Client: The target is a mannose-6-phosphate isomerase-like protein of the cupin superfamily, from Actinomycetes: MSGKYDHLFVTNFKECASDMVYEGDVAGQRLPPNLSEPLAAMRAADVASASTYITTSWVSQIDHEVEWVREHEHIYDEVLMFVGNDPNNQNDLGGEVYMTIEGEKHVFTTTTSVFIPAGTKHCPLGFHKVDRPFLFFAVALSGTGNYMP

The starting design is a 92-residue minibinder: MEFSEEAYEKAKRVVDFVKEKFPDEKLVYGVDSSGGEPKLVALFRINGRYFVYEVSPKAKYAYRQLSKKEFKRRFKELKKNTSSELEAFMRR

Predicted complex (target, then binder):
């Protein structure tokens, strides 16, 4: 039985790496071995009224340092979320992430969200190590429901 | 005042993106001198919403959503104000 609000639900996340290719910068990067393919949790291509663009990936165990994302900026605000998978210890991420903001490196081992104002240079982003899998979300507050430059 | 090359590059990047990803949506770009400082401006509609991207001569920028009414007003004015320098840069 379908309902009038069924179109608001995304129940089968689709691969979305092709959305993020412009100027060749994503095409020149290799996905680290411990990252799943990015999936679209929300975008205008799937829910026409959506004003935000959200991707998700699993970050898997790895016993050595891995760099993931190079330095860049974009015209919209963004939230990055690193969410631990232990319901009995919700603040424990299970890994050690480094994230650079305007050249300043930050390191954390807890469930963390990062607000990145429009035009702020950010990354490199990577992991010193990952002991247990955790979820990553990137929330682009683009207004268009699309990834944008 | 003369726009820096960085200002032109920022404007072109957004305009090119809209042209490539949303070729059937409304887009206009030009120079808006109505304020104290001239700006490179792109106005575009995506998914039924209206936006402006503005770049100053020194390449500072702003990006925000507009009401339909403000978009229509600015769209008309911007069509009158394209410069040959901007058009030449956009074709690079």

Where do they meet?

Consultant: Mostly on target loops. The binder's first helix and sheet face the target's I75 and its stretch from S142 to P149, which offer nonpolar side chains and exposed backbone. Every structure and binding verdict here comes from modelling, not measurement.

Client: The template, our best design so far, begins as that minibinder. Imagine it with R49→K + Y61→W. How would affinity compare?

Consultant: Predicted affinity is higher, so this becomes the template. On strand 3, K49 keeps the hydrogen bond to the target's S49 backbone but leaves target S51. On strand 4, W61 gives up tyrosine's backbone hydrogen bonds and rests against target A118 as well as I75 and G119. The broader ring may help, but neither replacement is tested alone.

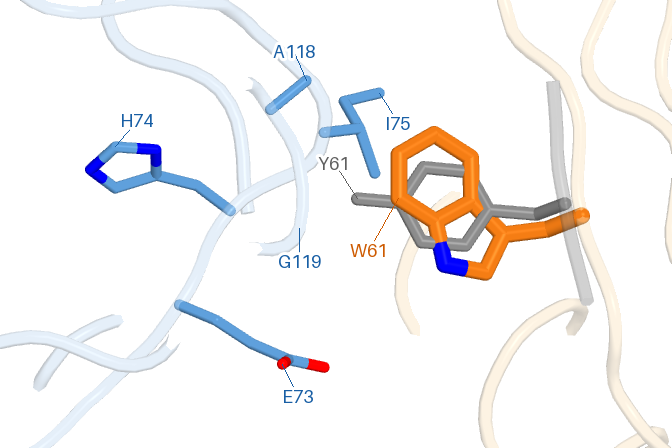
Y61→W beside target E73, H74, I75, A118 and G119, with the old side chain gray, the new one orange and target residues blue. Throughout, dashed lines are the polar contacts of just the one model drawn; the text follows the consensus of the predictions, so the two can differ.

Client: How would you classify the effect of F51→I + Y63→W on binding?

Consultant: Sharply decreased, in the prediction. In the template, F51 on strand 3 lies against target G143 and T144, while Y63 on strand 4 touches target I75 and hydrogen-bonds to the S142 backbone. The variant has no reliable placement, so its contacts cannot show which replacement hurts.

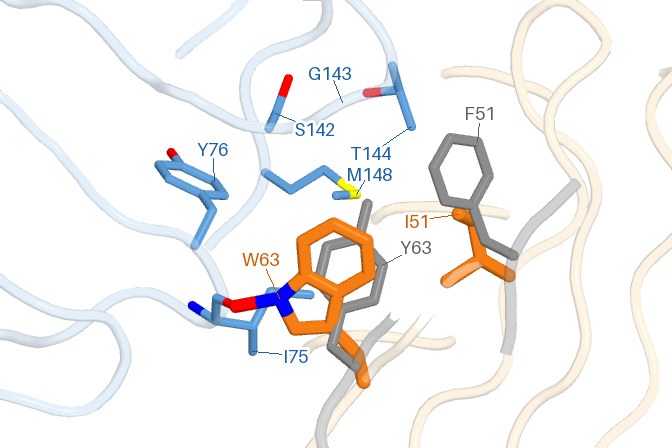
F51→I + Y63→W near target I75, Y76, S142, G143, T144 and M148.

Client: Does F17→Y + F51→V favour binding or disfavour it?

Consultant: It is predicted to disfavour it strongly. F17, on helix 1, nestles among target Y22, Y147, M148 and P149. An added hydroxyl may fit poorly there, and valine at 51 may fall short of the target loop. Both are inferences, since the modelled complex is uncertain.

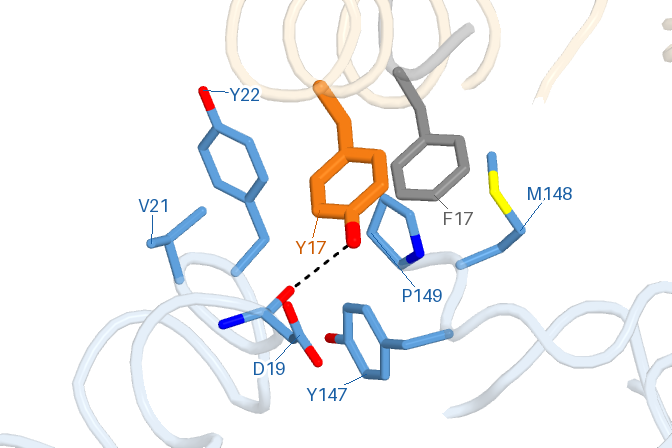
F17→Y among target D19, V21, Y22, Y147, M148 and P149.

Client: Is N47→Q + W61→Y an improvement or a regression?

Consultant: A predicted regression. The binder's loop residue N47 hydrogen-bonds to the target's T144 backbone, whereas the longer glutamine only grazes target A44, T144 and N146. Y61 recovers its bonds to the target's H74 and G119 backbone but loses A118. Either replacement could be responsible.

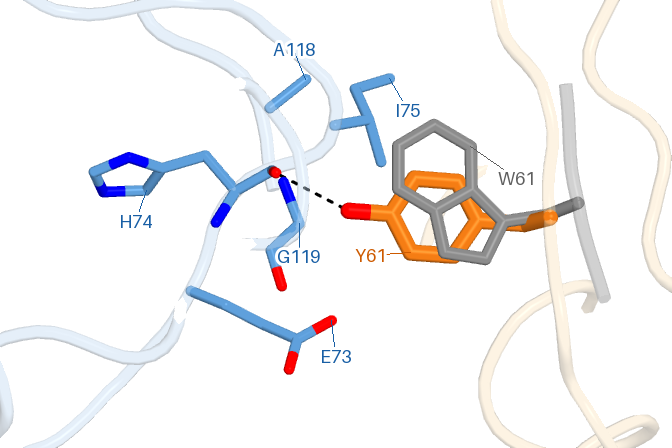
W61→Y beside target H74, I75, A118 and G119.

Client: Suppose the next round brings V14→Y + F51→H. How would affinity compare with the template?

Consultant: It is expected to be much lower. V14, on helix 1, just brushes target I75 and P149, and tyrosine might crowd that space. Histidine keeps a ring at 51, but a smaller, more polar one. No dependable bound arrangement emerges to check either idea.

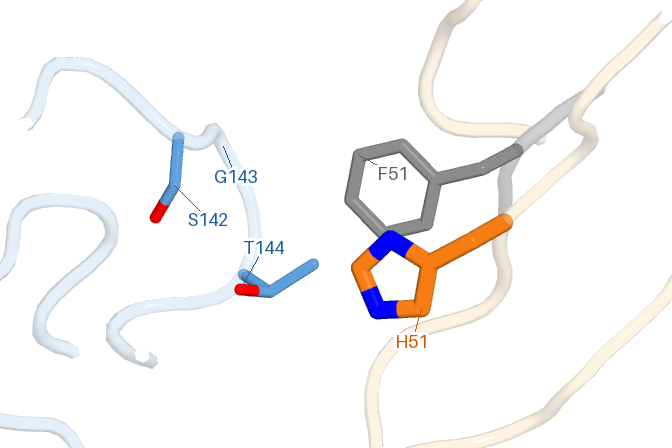
F51→H beside target S142, G143 and T144.

Client: Is binding increased, decreased or unchanged by N81→S?

Consultant: Essentially unchanged, as computed, so the template keeps N81. Neither side chain at this binder loop position makes lasting contact with the target, which probably explains why exchanging small polar groups matters little.

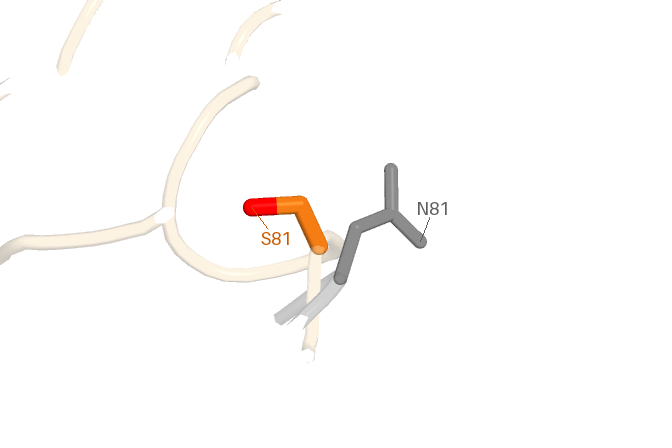
N81→S, with no target residue near enough to draw.

Client: Does F44→Y work for binding or against it?

Consultant: Heavily against it, by prediction. F44, on strand 2, meets the nonpolar side chain of target M148, and with tyrosine the binder cannot be placed with confidence. The only addition is a hydroxyl, which suggests this spot lacks either room or a hydrogen-bond partner for it.

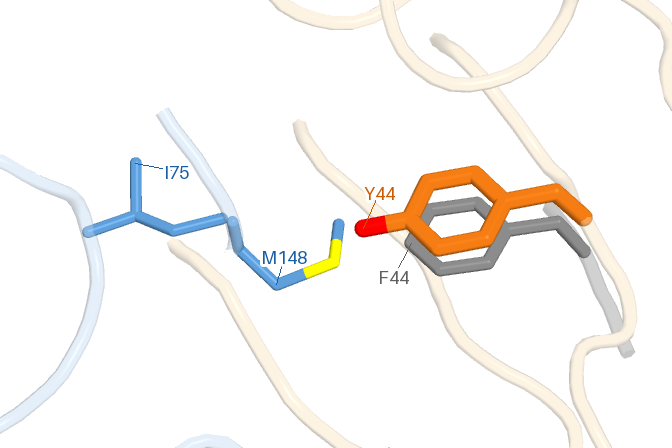
F44→Y near target I75 and M148.

Client: Would W61→P + Y63→Q be a step forward or back?

Consultant: A step back in modelled binding. P61 retains only target I75. Q63 preserves both the target I75 contact and the S142 backbone bond, but binder N47 loses its bond to target T144. Proline lacks a backbone NH and may distort strand 4, while glutamine offers less surface than a ring. The round cannot separate these effects.

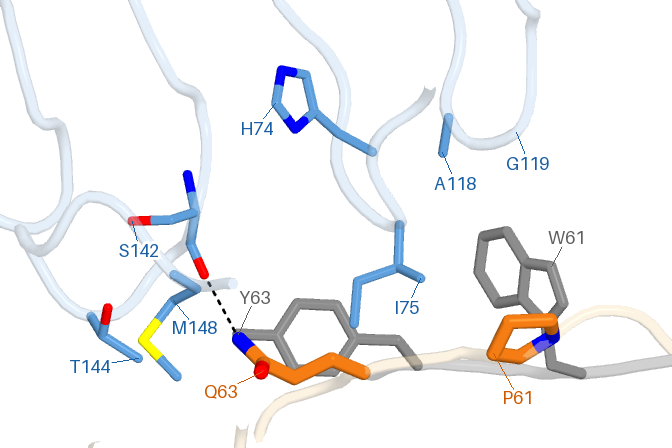
W61→P + Y63→Q near target I75, A118, G119, S142 and T144.

Client: Picture the template with L43→V + W61→A. Where would its affinity stand?

Consultant: Higher, in the prediction, and both replacements enter the template. Position 43, on strand 2, has no stable target contact before or after, and A61 gives up tryptophan's contacts entirely. Elsewhere, binder V14 now meets target I75, and binder K21 meets target Y22. Trimming may let the binder settle differently, but the local contacts do not explain the gain, and neither replacement can claim it alone.

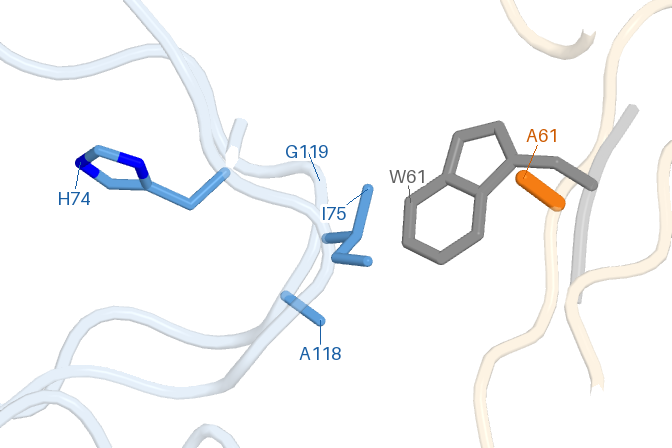
W61→A beside target H74, I75, A118 and G119.

Client: How would you classify E20→F?

Consultant: Predicted binding is increased, and F20 joins the template. Glutamate at this helix 1 position touches target Y22, while phenylalanine reaches both Y22 and E23. Binder I46 also gains target M148, although binder K21 leaves Y22. An aromatic ring plausibly suits the tyrosine better, and removing a negative charge near target E23 may help too.

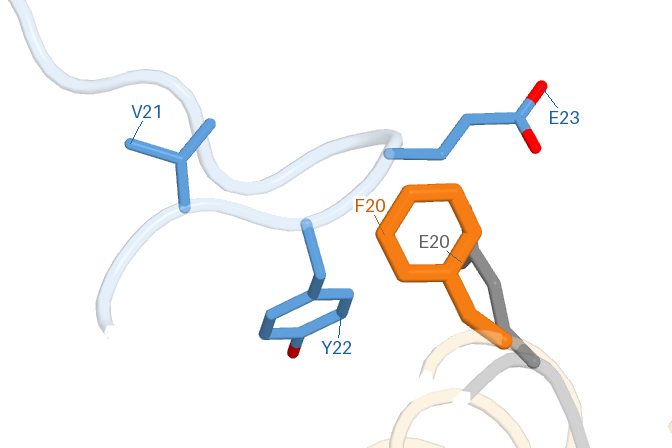
E20→F beside target V21, Y22 and E23.

Client: Is binding favoured or disfavoured by R13→Q + F51→Y?

Consultant: Strongly disfavoured, as modelled. R13, on helix 1, leans on target P149, and glutamine is shorter and uncharged. Tyrosine adds a hydroxyl to the ring that covers target G143 and T144. Without a trustworthy structure for the variant, the cause stays open.

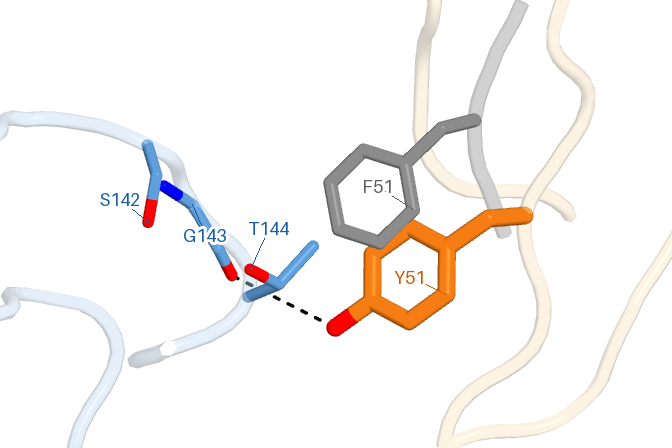
F51→Y beside target S142, G143 and T144.

Client: Is F17→N + F20→L an improvement on the template or a regression?

Consultant: A regression in computed binding. N17 keeps target M148 and P149 but loses Y22 and Y147, while L20 keeps target Y22 but loses E23. Packing shifts too, with target M148 passing from binder F44 and I46 to binder K21 and F22. The smaller side chains probably cover this patch less well, though their separate costs are unknown.

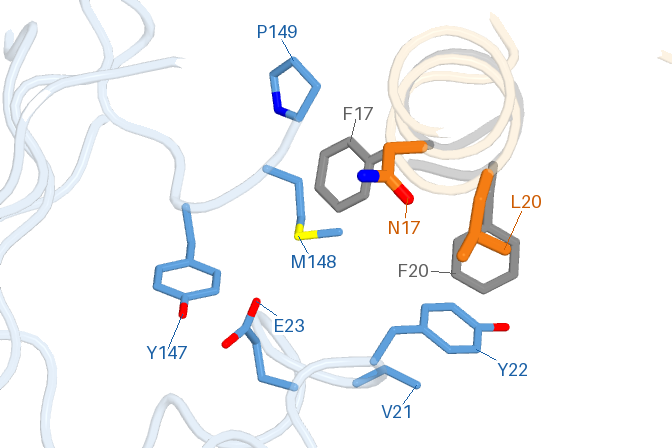
F17→N + F20→L near target Y22, E23, Y147, M148 and P149.

Client: Imagine a binder that differs from the template only by F51→S + Y63→D. How would affinity compare?

Consultant: Predicted affinity is far lower. In the template, F51 covers target G143 and T144, and Y63 rests against target I75, Y76 and S142 while bonding to the S142 backbone. Two small polar side chains, one of them charged, would presumably give up much of that packing, but the variant's placement is too uncertain to confirm it.

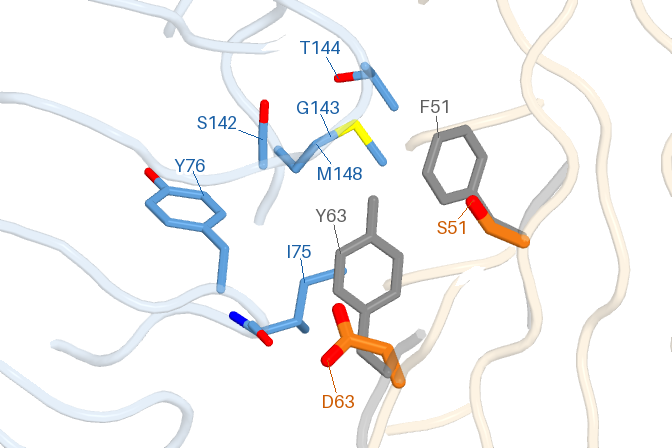
F51→S + Y63→D, overlaid on the template's pose, near target I75, Y76, S142, G143, T144 and M148.

Client: Would you class binding after F17→M as increased, decreased or unchanged?

Consultant: Decreased, according to the prediction. Methionine touches the same target residues, Y22, Y147, M148 and P149, and binder K21 even gains hydrogen bonds to the target's D19 and Y147 backbone. Contacts therefore do not explain the drop. A rigid, flat ring may simply fill this space better than a flexible chain.

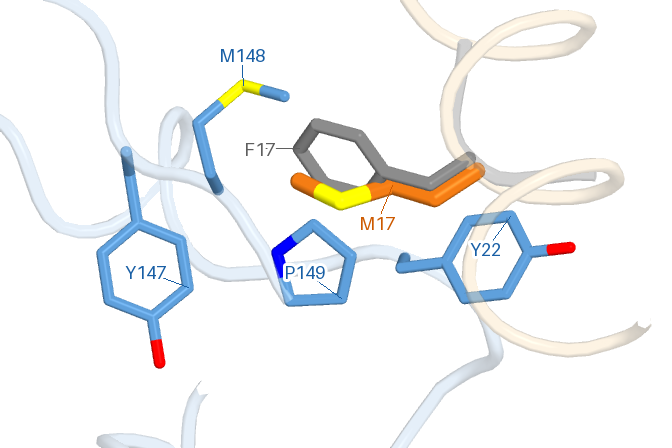
F17→M among target Y22, Y147, M148 and P149.

Client: Does F51→V on its own favour binding or disfavour it?

Consultant: It is expected to disfavour it heavily. Valine loses target G143 and only skims T144. Binder F20, F22 and I46 also lose target Y22, N146 and M148, respectively, and a new salt bridge from binder K21 to target D19 does not compensate. This round isolates position 51, suggesting that a flat, nonpolar ring against the glycine-bearing loop steadies the wider interface. That fits the other variants there, although each comes with a second replacement.

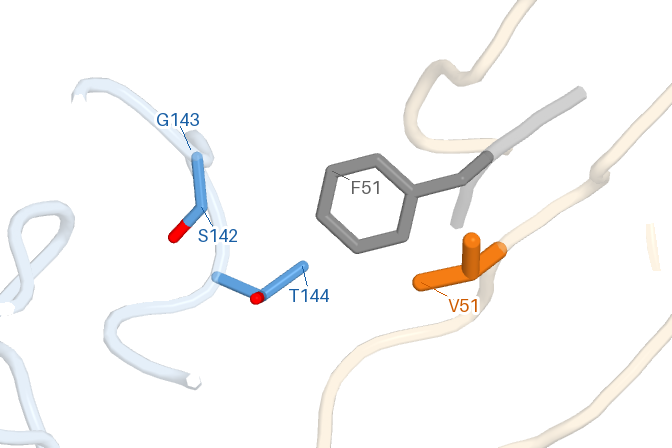
F51→V beside target S142, G143 and T144.

Client: Which design comes out best overall?

Consultant: The one carrying E20→F + L43→V + R49→K + Y61→A relative to the start. It is predicted to bind far better than the starting design, with a confidently modelled interface. Its sequence is: MEFSEEAYEKAKRVVDFVKFKFPDEKLVYGVDSSGGEPKLVAVFRINGKYFVYEVSPKAKAAYRQLSKKEFKRRFKELKKNTSSELEAFMRR

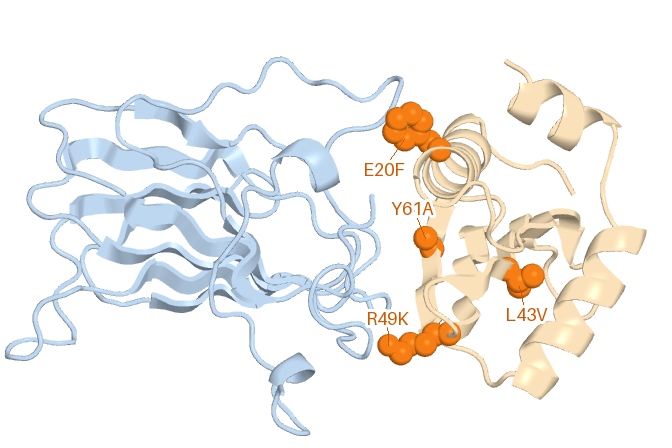
The whole final complex, with the target pale blue, the binder pale orange and the side chains from E20→F + L43→V + R49→K + Y61→A as orange spheres.

Client: So what does this target want from a binder?

Consultant: The predictions favour phenylalanine at four binder positions: 51 against target G143 and T144, 44 against M148, 17 among Y22 and Y147 to P149, and 20 beside Y22 and E23. They also favour keeping binder N47 and Y63, which hydrogen-bond to the target's T144 and S142 backbone, though that evidence comes from paired replacements. Binder position 61 can be as small as alanine, at least alongside V43. Avoid shrinking F51, adding a hydroxyl to F44, or trading the ring of F17 for a flexible chain.